A Minibinder against a Bacterial Pterin-Binding Domain: Single and Paired Mutations at the Interface

The target is a pterin-binding domain-containing protein from Bacteria, possibly one domain of a longer chain. Domains of this family are best known from enzymes of folate and one-carbon metabolism. The binder is a 77-residue minibinder. No binding has been measured: the structures, and the verdicts on each variant, are all computed predictions.

Target sequence: MINSISLARIDEELPLAKKYNADLIGLLWGREGMPRDANERGMIAAELMYKADEMGIPNEDIWFDPIVTPAVNVDTNQVKPCLEFMSMLGDIAPGCKSTVGLSNISNGTPAHLRPWLNRTYLMMLLRYGLYSAIVDAFDSELIKIAKGEKPELVDLVHRVMNGEKPDLSSLTEEEVKYVKTVRVLTGESLYSHSWLEI

Starting design: SLEEYEKVVKEFRERLKKAKTEEEKQKIVQEAAEYFDDENAVTEVNGDYFVNIYEPDGTIYILSLTSGLTKALIPLQ

Predicted starting complex, target first:
Amino acid sequence: MINSISLARIDEELPLAKKYNADLIGLLWGREGMPRDANERGMIAAELMYKADEMGIPNEDIWFDPIVTPAVNVDTNQVKPCLEFMSMLGDIAPGCKSTVGLSNISNGTPAHLRPWLNRTYLMMLLRYGLYSAIVDAFDSELIKIAKGEKPELVDLVHRVMNGEKPDLSSLTEEEVKYVKTVRVLTGESLYSHSWLEI
Amino acid sequence: SLEEYEKVVKEFRERLKKAKTEEEKQKIVQEAAEYFDDENAVTEVNGDYFVNIYEPDGTIYILSLTSGLTKALIPLQ
């Protein structure tokens, strides 16, 4: 059983995880609240690891949840900071695992648009070795992506993340929608509920 | 299949809504756990009950006995 633990609850909950040999999800929520950037996430992760090490909990039993936030909250979202933390995870926390509540990326977005954010952000997180995700079980295309059945699409998303500007006329309508969604999530394009139409 | 799981879970959900005592609720929860062949398949969080269904590929379906919420924990490695 995996239990979610924050810094505010660590002295109470860490001994219970050790007593039951349970895997531990370290929620990257600081004593002062939501971390502002990837460096603050890294500092929280380091403190959680230090406390777990004092209890003899191996890194393999530790999972980090960097806290995915809705893309619609343009001024405050953590879309890029979570990706940056994931890019640092292997160096900061060797052997630790990761998880996210993926659907949080699209909270507040109209229902027909939510799958594009969910699927695209999953592919972006895969670049940095995301270990697991909690997802909408009925999004069959998202499940195919998660199971590795869409390698060319994942490659396209990763190339756009790296700065490639693909010729949109050479892509399928679906591929164009993913490219436009990467640009919204990276901040290259401004979020609006018309991002797939322009 | 997930659709079959959700159909069965919906039937337990309707029975759970009609339960009048804690003993009746616990019997229904136990029957759900036995149906899915795992006495610990059902968990309680803040008065809500969830069925956790483990698939051979490592996917865990999480279906609410109290709402229509259906999620999956999917391994990606």

The site on the target centres on a strand, S132 to D136, with the loop residues G129 to Y131 before it and A137 and F138 after it. Helix residues L122, L126, I143, A146 and K147 flank the strand. Much of this surface is nonpolar, with K147 as a positive charge at its edge.

In the starting model, strand 4 of the binder runs beside the target strand. The backbones of binder A72 and I74 hydrogen-bond with those of target V135 and A133. Binder L76 sits among L122, L126, L130, Y131, S132 and A146, while the side chain of Q77 hydrogen-bonds to the backbone of G129 and L130. Binder L2 and E6, on helix 1, lie against F138, and D57 forms a salt bridge with K147. Each variant below is compared with the incumbent, the best design at that point.

1. The first variant carries the mutations K71E and I74V, both on strand 4. The modelled interface improves, and both mutations enter the incumbent. K71 contacts target I134; E71 keeps that contact and adds V135. At position 74 the backbone hydrogen bond to A133 is retained, while the side chain gives up I143 and gains A133, still touching V135 and A146. The shorter valine may suit the small alanines here, but the two mutations are not separated.

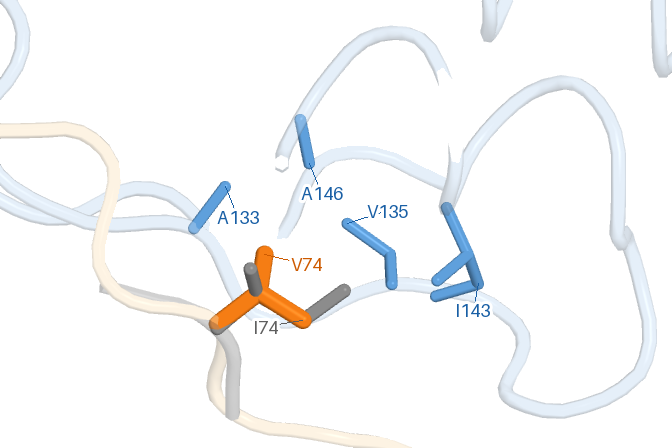
Close-up of I74V, with target residues A133, V135, I143 and A146. Dashes in these pictures mark polar contacts in a single prediction; the text goes by what most predictions agree on, which may be fewer bonds.

2. The next variant combines E71V and V74A. The modelled interface deteriorates, and the incumbent stays. V71 still meets I134 but loses V135. A74 keeps only its backbone hydrogen bond to A133, since its side chain no longer reaches A133, V135 or A146. The backbone hydrogen bond between binder T70 and target A137 also disappears. Alanine is probably too small to fill the space that valine occupies.

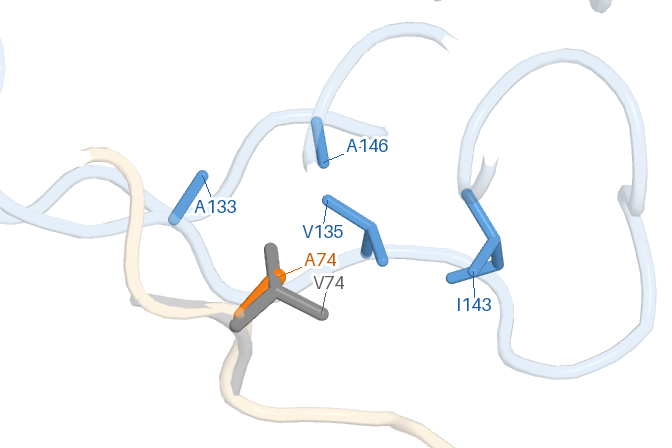
Close-up of V74A, with target residues A133, V135, I143 and A146.

3. T70H and L73Y are introduced together, again on strand 4. With them the modelled interface improves, and both are carried forward. T70 lies against F138 and hydrogen-bonds through its backbone to A137; H70 keeps both contacts and adds a hydrogen bond to D136. L73 touches I134, and Y73 reaches S132 as well. A polar side chain facing the acidic D136 is a plausible source of the gain, though the larger tyrosine may contribute equally.

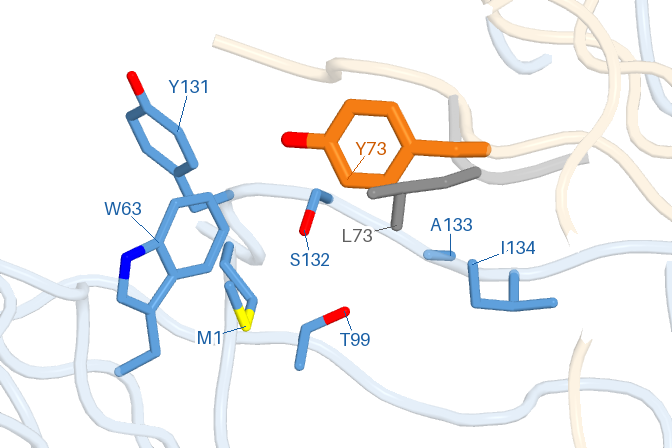
Close-up of L73Y, with target residues M1, W63, T99, Y131, S132, A133 and I134.

4. This variant pairs L2I on helix 1 with Y73H on strand 4. The modelled interface is essentially unchanged, and the incumbent is kept. I2 holds F138 and adds A137. H73 still touches S132 and I134 and gains a hydrogen bond to S132. Against this, binder L63 loses F138 and Q77 loses L130. These gains and losses may simply offset one another.

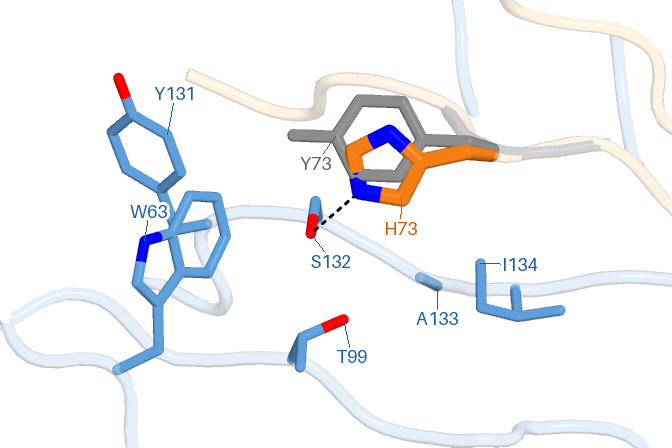
Close-up of Y73H, with target residues W63, T99, Y131, S132, A133 and I134.

5. Here the mutations are E71T and L76Y. The modelled interface deteriorates sharply, and neither is retained. In the incumbent, E71 lies against I134, and L76 fills a largely nonpolar patch formed by L122, L126, L130, Y131, S132 and A146. In the variant, the model cannot place either new side chain with confidence, so its contacts cannot be compared. Tyrosine may be too bulky for the space that leucine occupies, but the threonine could also play a part.

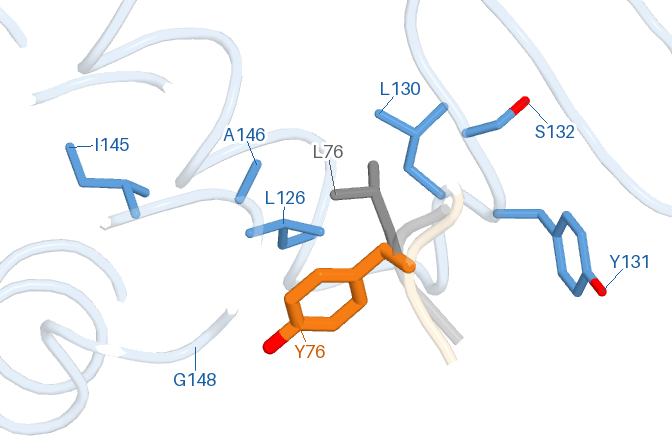
Close-up of L76Y, with target residues L126, L130, Y131, S132, I145, A146 and G148.

6. V74I and Q77F are tested together. The modelled interface deteriorates, leaving the incumbent in place. I74 regains I143 but loses its side-chain contact with A133, while its backbone hydrogen bond there survives. F77 still lies against Y131, but the hydrogen bonds from Q77 to the backbone of G129 and L130 are gone, as is the contact with L130. Elsewhere, H70 loses D136, L63 loses F138 and L76 loses L122. Phenylalanine cannot replace the polar bonds of glutamine, which may account for part of the decline.

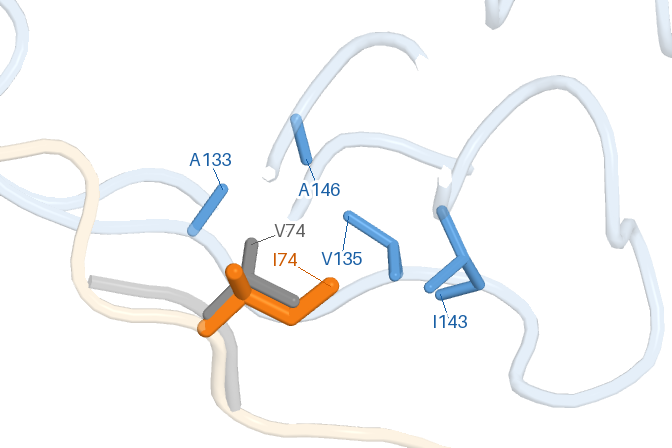
Close-up of V74I, with target residues A133, V135, I143 and A146.

7. The mutations E55D, on strand 2, and Y61R, on strand 3, form the next variant. The modelled interface deteriorates sharply, and both are discarded. D55 preserves the salt bridge that E55 makes with K147. Y61, by contrast, lies against A137 in the incumbent, whereas R61 comes close to K147. Binder L2 gains S140. Repulsion between the two positive charges is the likeliest reason for the decline.

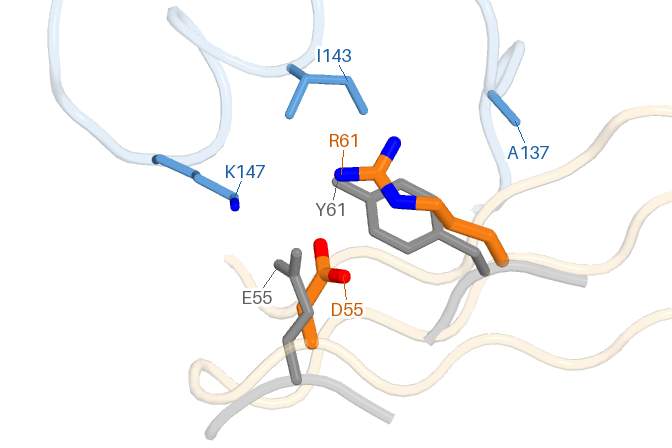
Close-up of Y61R and E55D, with target residues A137, I143 and K147.

8. E6R, on helix 1, is combined with L63Q, on strand 3. The modelled interface deteriorates, and the incumbent is unchanged. R6 keeps F138 and its side chain gains a hydrogen bond to the backbone of A137; Q63 also keeps F138. Binder Y61 loses A137, however, and Q77 loses L130. Glutamine may be a poorer neighbour than leucine for the nonpolar F138, but the contacts do not settle the matter.

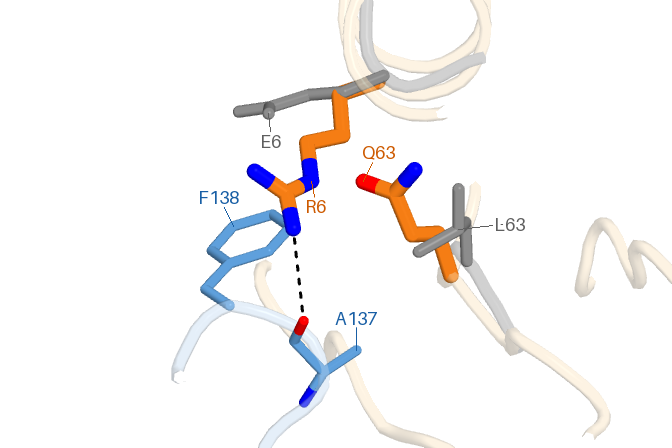
Close-up of E6R and L63Q, with target residues A137 and F138.

9. This variant brings L69R, in the loop before strand 4, together with E71Y. The modelled interface improves, and both mutations join the incumbent. Residue 69 has no steady contact with the target before or after. Y71 retains the contact with I134, while Y61 loses A137 and L63 loses F138. The number of contacts therefore does not explain the gain. A large aromatic side chain may cover the nonpolar I134 better than a charged one, but a contribution from R69 cannot be excluded.

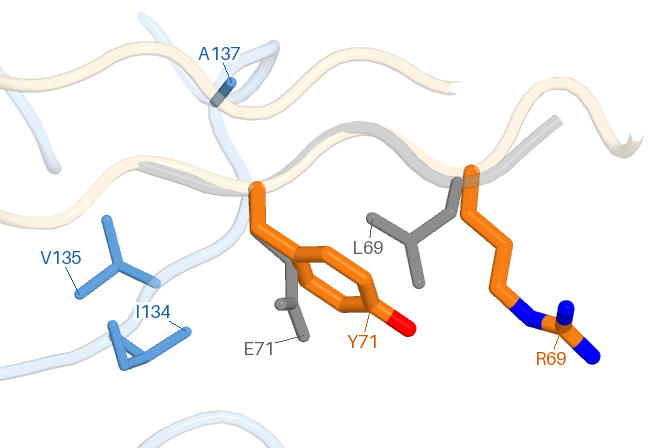
Close-up of E71Y and L69R, with target residues I134, V135 and A137.

10. Y71R and L76K are the next pair. The modelled interface deteriorates sharply, so the incumbent stands. R71 still touches I134. K76 keeps its backbone hydrogen bond to Y131, but its side chain meets only Y131, leaving L122, L126, L130, S132 and A146. V74 also loses A133 and V135, and H70 loses D136. T59 and Q77 gain contact with K147. A charged lysine is probably a poor match for the nonpolar patch around position 76.

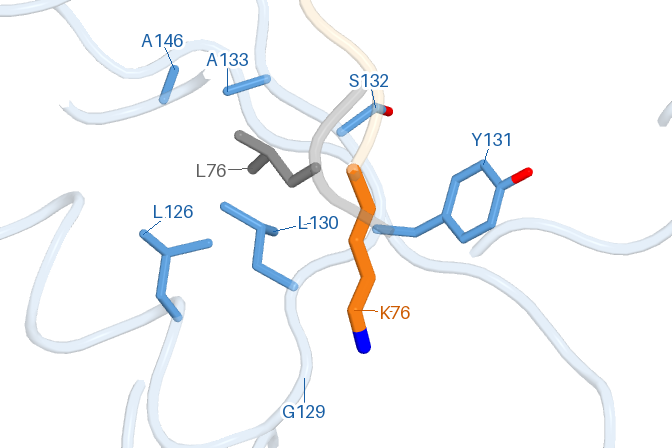
Close-up of L76K, with target residues L126, G129, L130, Y131, S132, A133 and A146.

11. H70V and Y73F are made together. The modelled interface deteriorates, and neither mutation is kept. V70 still lies against F138 but loses the hydrogen bond to D136 and the backbone hydrogen bond to A137. F73 retains the contacts Y73 makes with W63, S132 and I134, and adds M1. Gains by E3 at F138 and Y61 at A137 do not compensate. Valine has no polar group to offer D136, which may explain the loss.

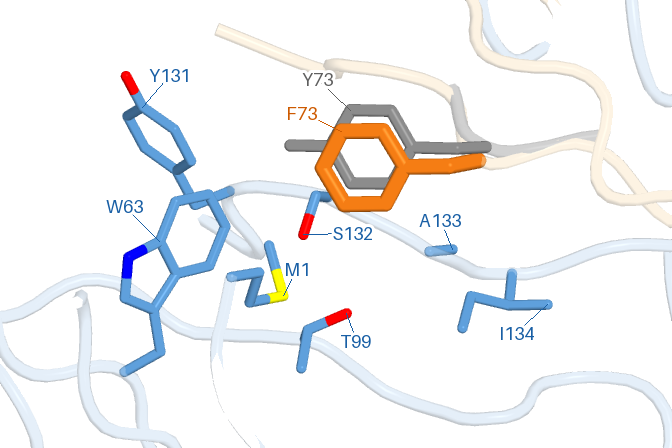
Close-up of Y73F, with target residues M1, W63, T99, Y131, S132, A133 and I134.

12. In this variant, D57A removes a loop charge and Q77L alters the C-terminal residue. The modelled interface deteriorates, and the incumbent remains. A57 has no steady contact, whereas D57 pairs with K147; binder E55 takes up a salt bridge with K147 instead. L77 loses the hydrogen bonds to the backbone of G129 and L130 and is only marginally in contact with Y131. Because K147 still has a partner, the lost polar bonds at position 77 may matter more.

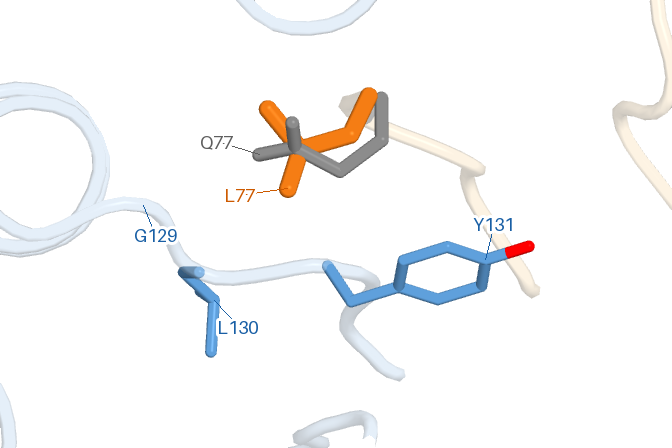
Close-up of Q77L, with target residues G129, L130 and Y131.

13. D57G is paired with P75V, near the end of strand 4. The modelled interface deteriorates, and both are dropped. G57 loses the salt bridge with K147, which E55 again takes up. P75 makes only marginal contact with Y131, S132 and A146, whereas V75 lies firmly against Y131, and Y73 gains a hydrogen bond to S132. These contacts do not explain the decline.

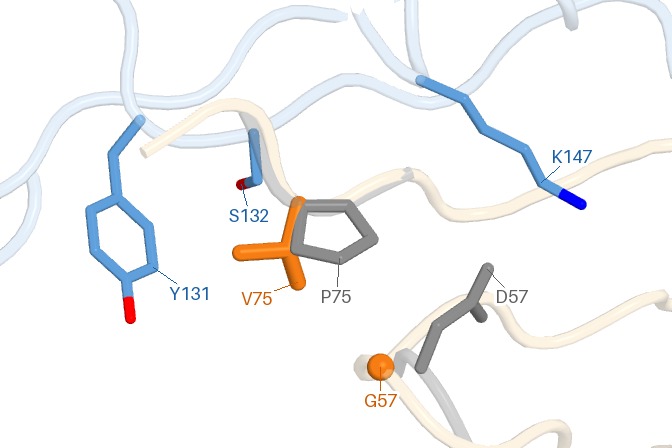
Close-up of P75V and D57G, with target residues Y131, S132 and K147.

14. The mutations are now T59D, on strand 3, and Q77I. The modelled interface deteriorates, and the incumbent is retained. T59 only grazes K147, while D59 forms a salt bridge with it. I77 touches L130 and Y131 but gives up the side-chain hydrogen bonds to the backbone of G129 and L130. Y73 gains a hydrogen bond to S132. The nonpolar isoleucine cannot restore the lost polar bonds, a possible reason that the added salt bridge does not help overall.

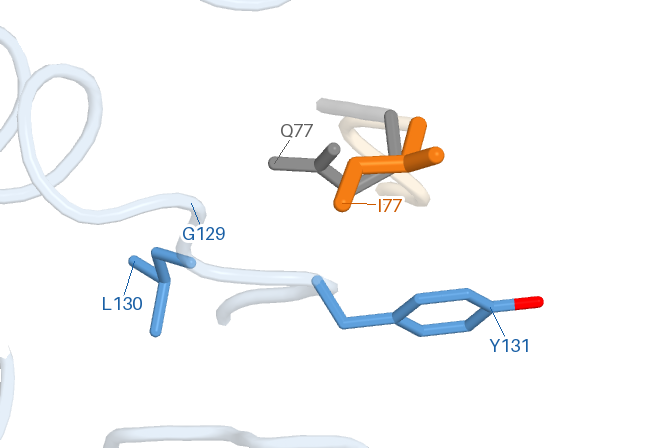
Close-up of Q77I, with target residues G129, L130 and Y131.

15. T59Q and H70F make up this variant. The modelled interface deteriorates sharply, and neither is carried forward. Q59 has no steady contact. F70 keeps F138 and the backbone hydrogen bond to A137 but loses D136. The salt bridge between D57 and K147 also breaks, and R69 now lies near the like-charged R114 of the target. New contacts from Y61 to A137 and I62 to I134 do not offset this. The loss of polar and charged pairing is a plausible cause.

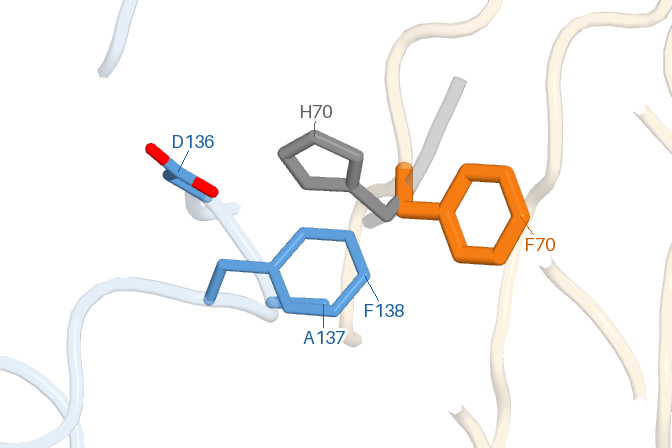
Close-up of H70F, with target residues D136, A137 and F138.

16. E6K and L76Y are combined here. The modelled interface deteriorates sharply, and the incumbent holds. K6 still meets F138. Y76 keeps its backbone hydrogen bond to Y131 and touches L126 and Y131, but loses L122, L130, S132 and A146. V74 loses A133 and V135, and L2 loses F138, while T59 gains K147 and L63 gains F138. The size of tyrosine again seems ill suited to the space leucine fills.

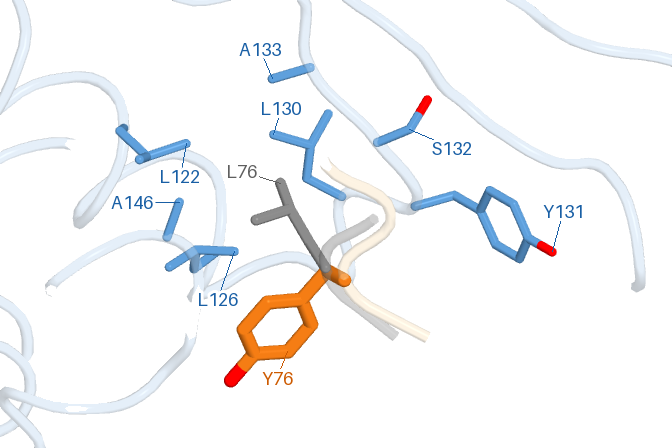
Close-up of L76Y, with target residues L122, L126, L130, Y131, S132, A133 and A146.

17. This variant joins D57Q to V74Y. The modelled interface deteriorates sharply, and both mutations are rejected. Q57 loses the salt bridge with K147. Y74 keeps the backbone hydrogen bond to A133, but its side chain leaves A133 and V135 for I143, A146 and K147. Y73 gains a hydrogen bond to S132. Tyrosine is probably too large for position 74, although the lost charge at position 57 may add to the effect.

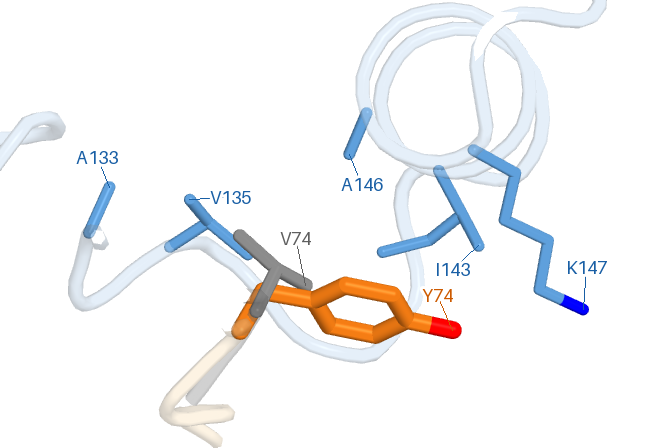
Close-up of V74Y, with target residues A133, V135, I143, A146 and K147.

The best design overall is the incumbent established by variant 9. It differs from the starting design by L69R, T70H, K71Y, L73Y and I74V, and its modelled interface is far better than the original.

Final design: SLEEYEKVVKEFRERLKKAKTEEEKQKIVQEAAEYFDDENAVTEVNGDYFVNIYEPDGTIYILSLTSGRHYAYVPLQ

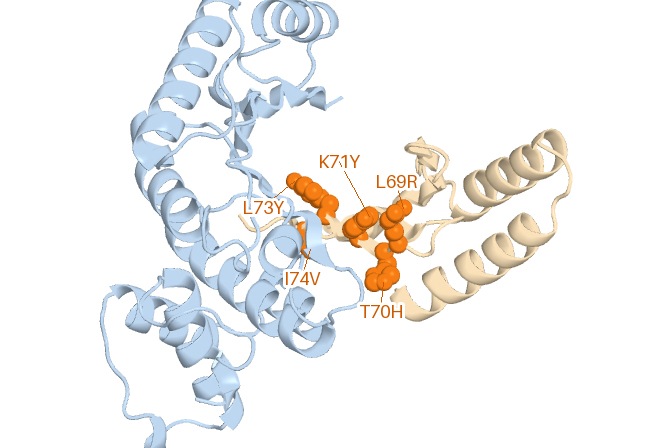
The whole final complex, with the target in pale blue, the binder in pale orange and the side chains that differ from the start as orange spheres.

What the predictions favor for this target is a binder strand paired with S132 to D136, with side chains matched to the neighbours of each position. Position 76 appears the most demanding: it favors leucine against the nonpolar patch around L122, L126, L130 and A146, and every variant with tyrosine or lysine there is far worse. Position 74 favors valine, of intermediate size; alanine, isoleucine and tyrosine all accompany a decline.

At position 70, histidine, which can hydrogen-bond to D136, is favored over valine and phenylalanine. Position 73 favors tyrosine against W63, S132 and I134, although histidine appears nearly equivalent when paired with L2I. Tyrosine is also the favored choice at position 71, beside I134. Position 77 favors glutamine, whose side chain bonds to the backbone of G129 and L130; the nonpolar replacements all accompany a decline.

Near K147, the predictions favor keeping the acidic D57 and avoiding a positive charge at position 61. A further acid at position 59 brings no evident benefit. Since every variant carries two mutations, these preferences remain inferences about each position, and only experiment can show whether the design binds.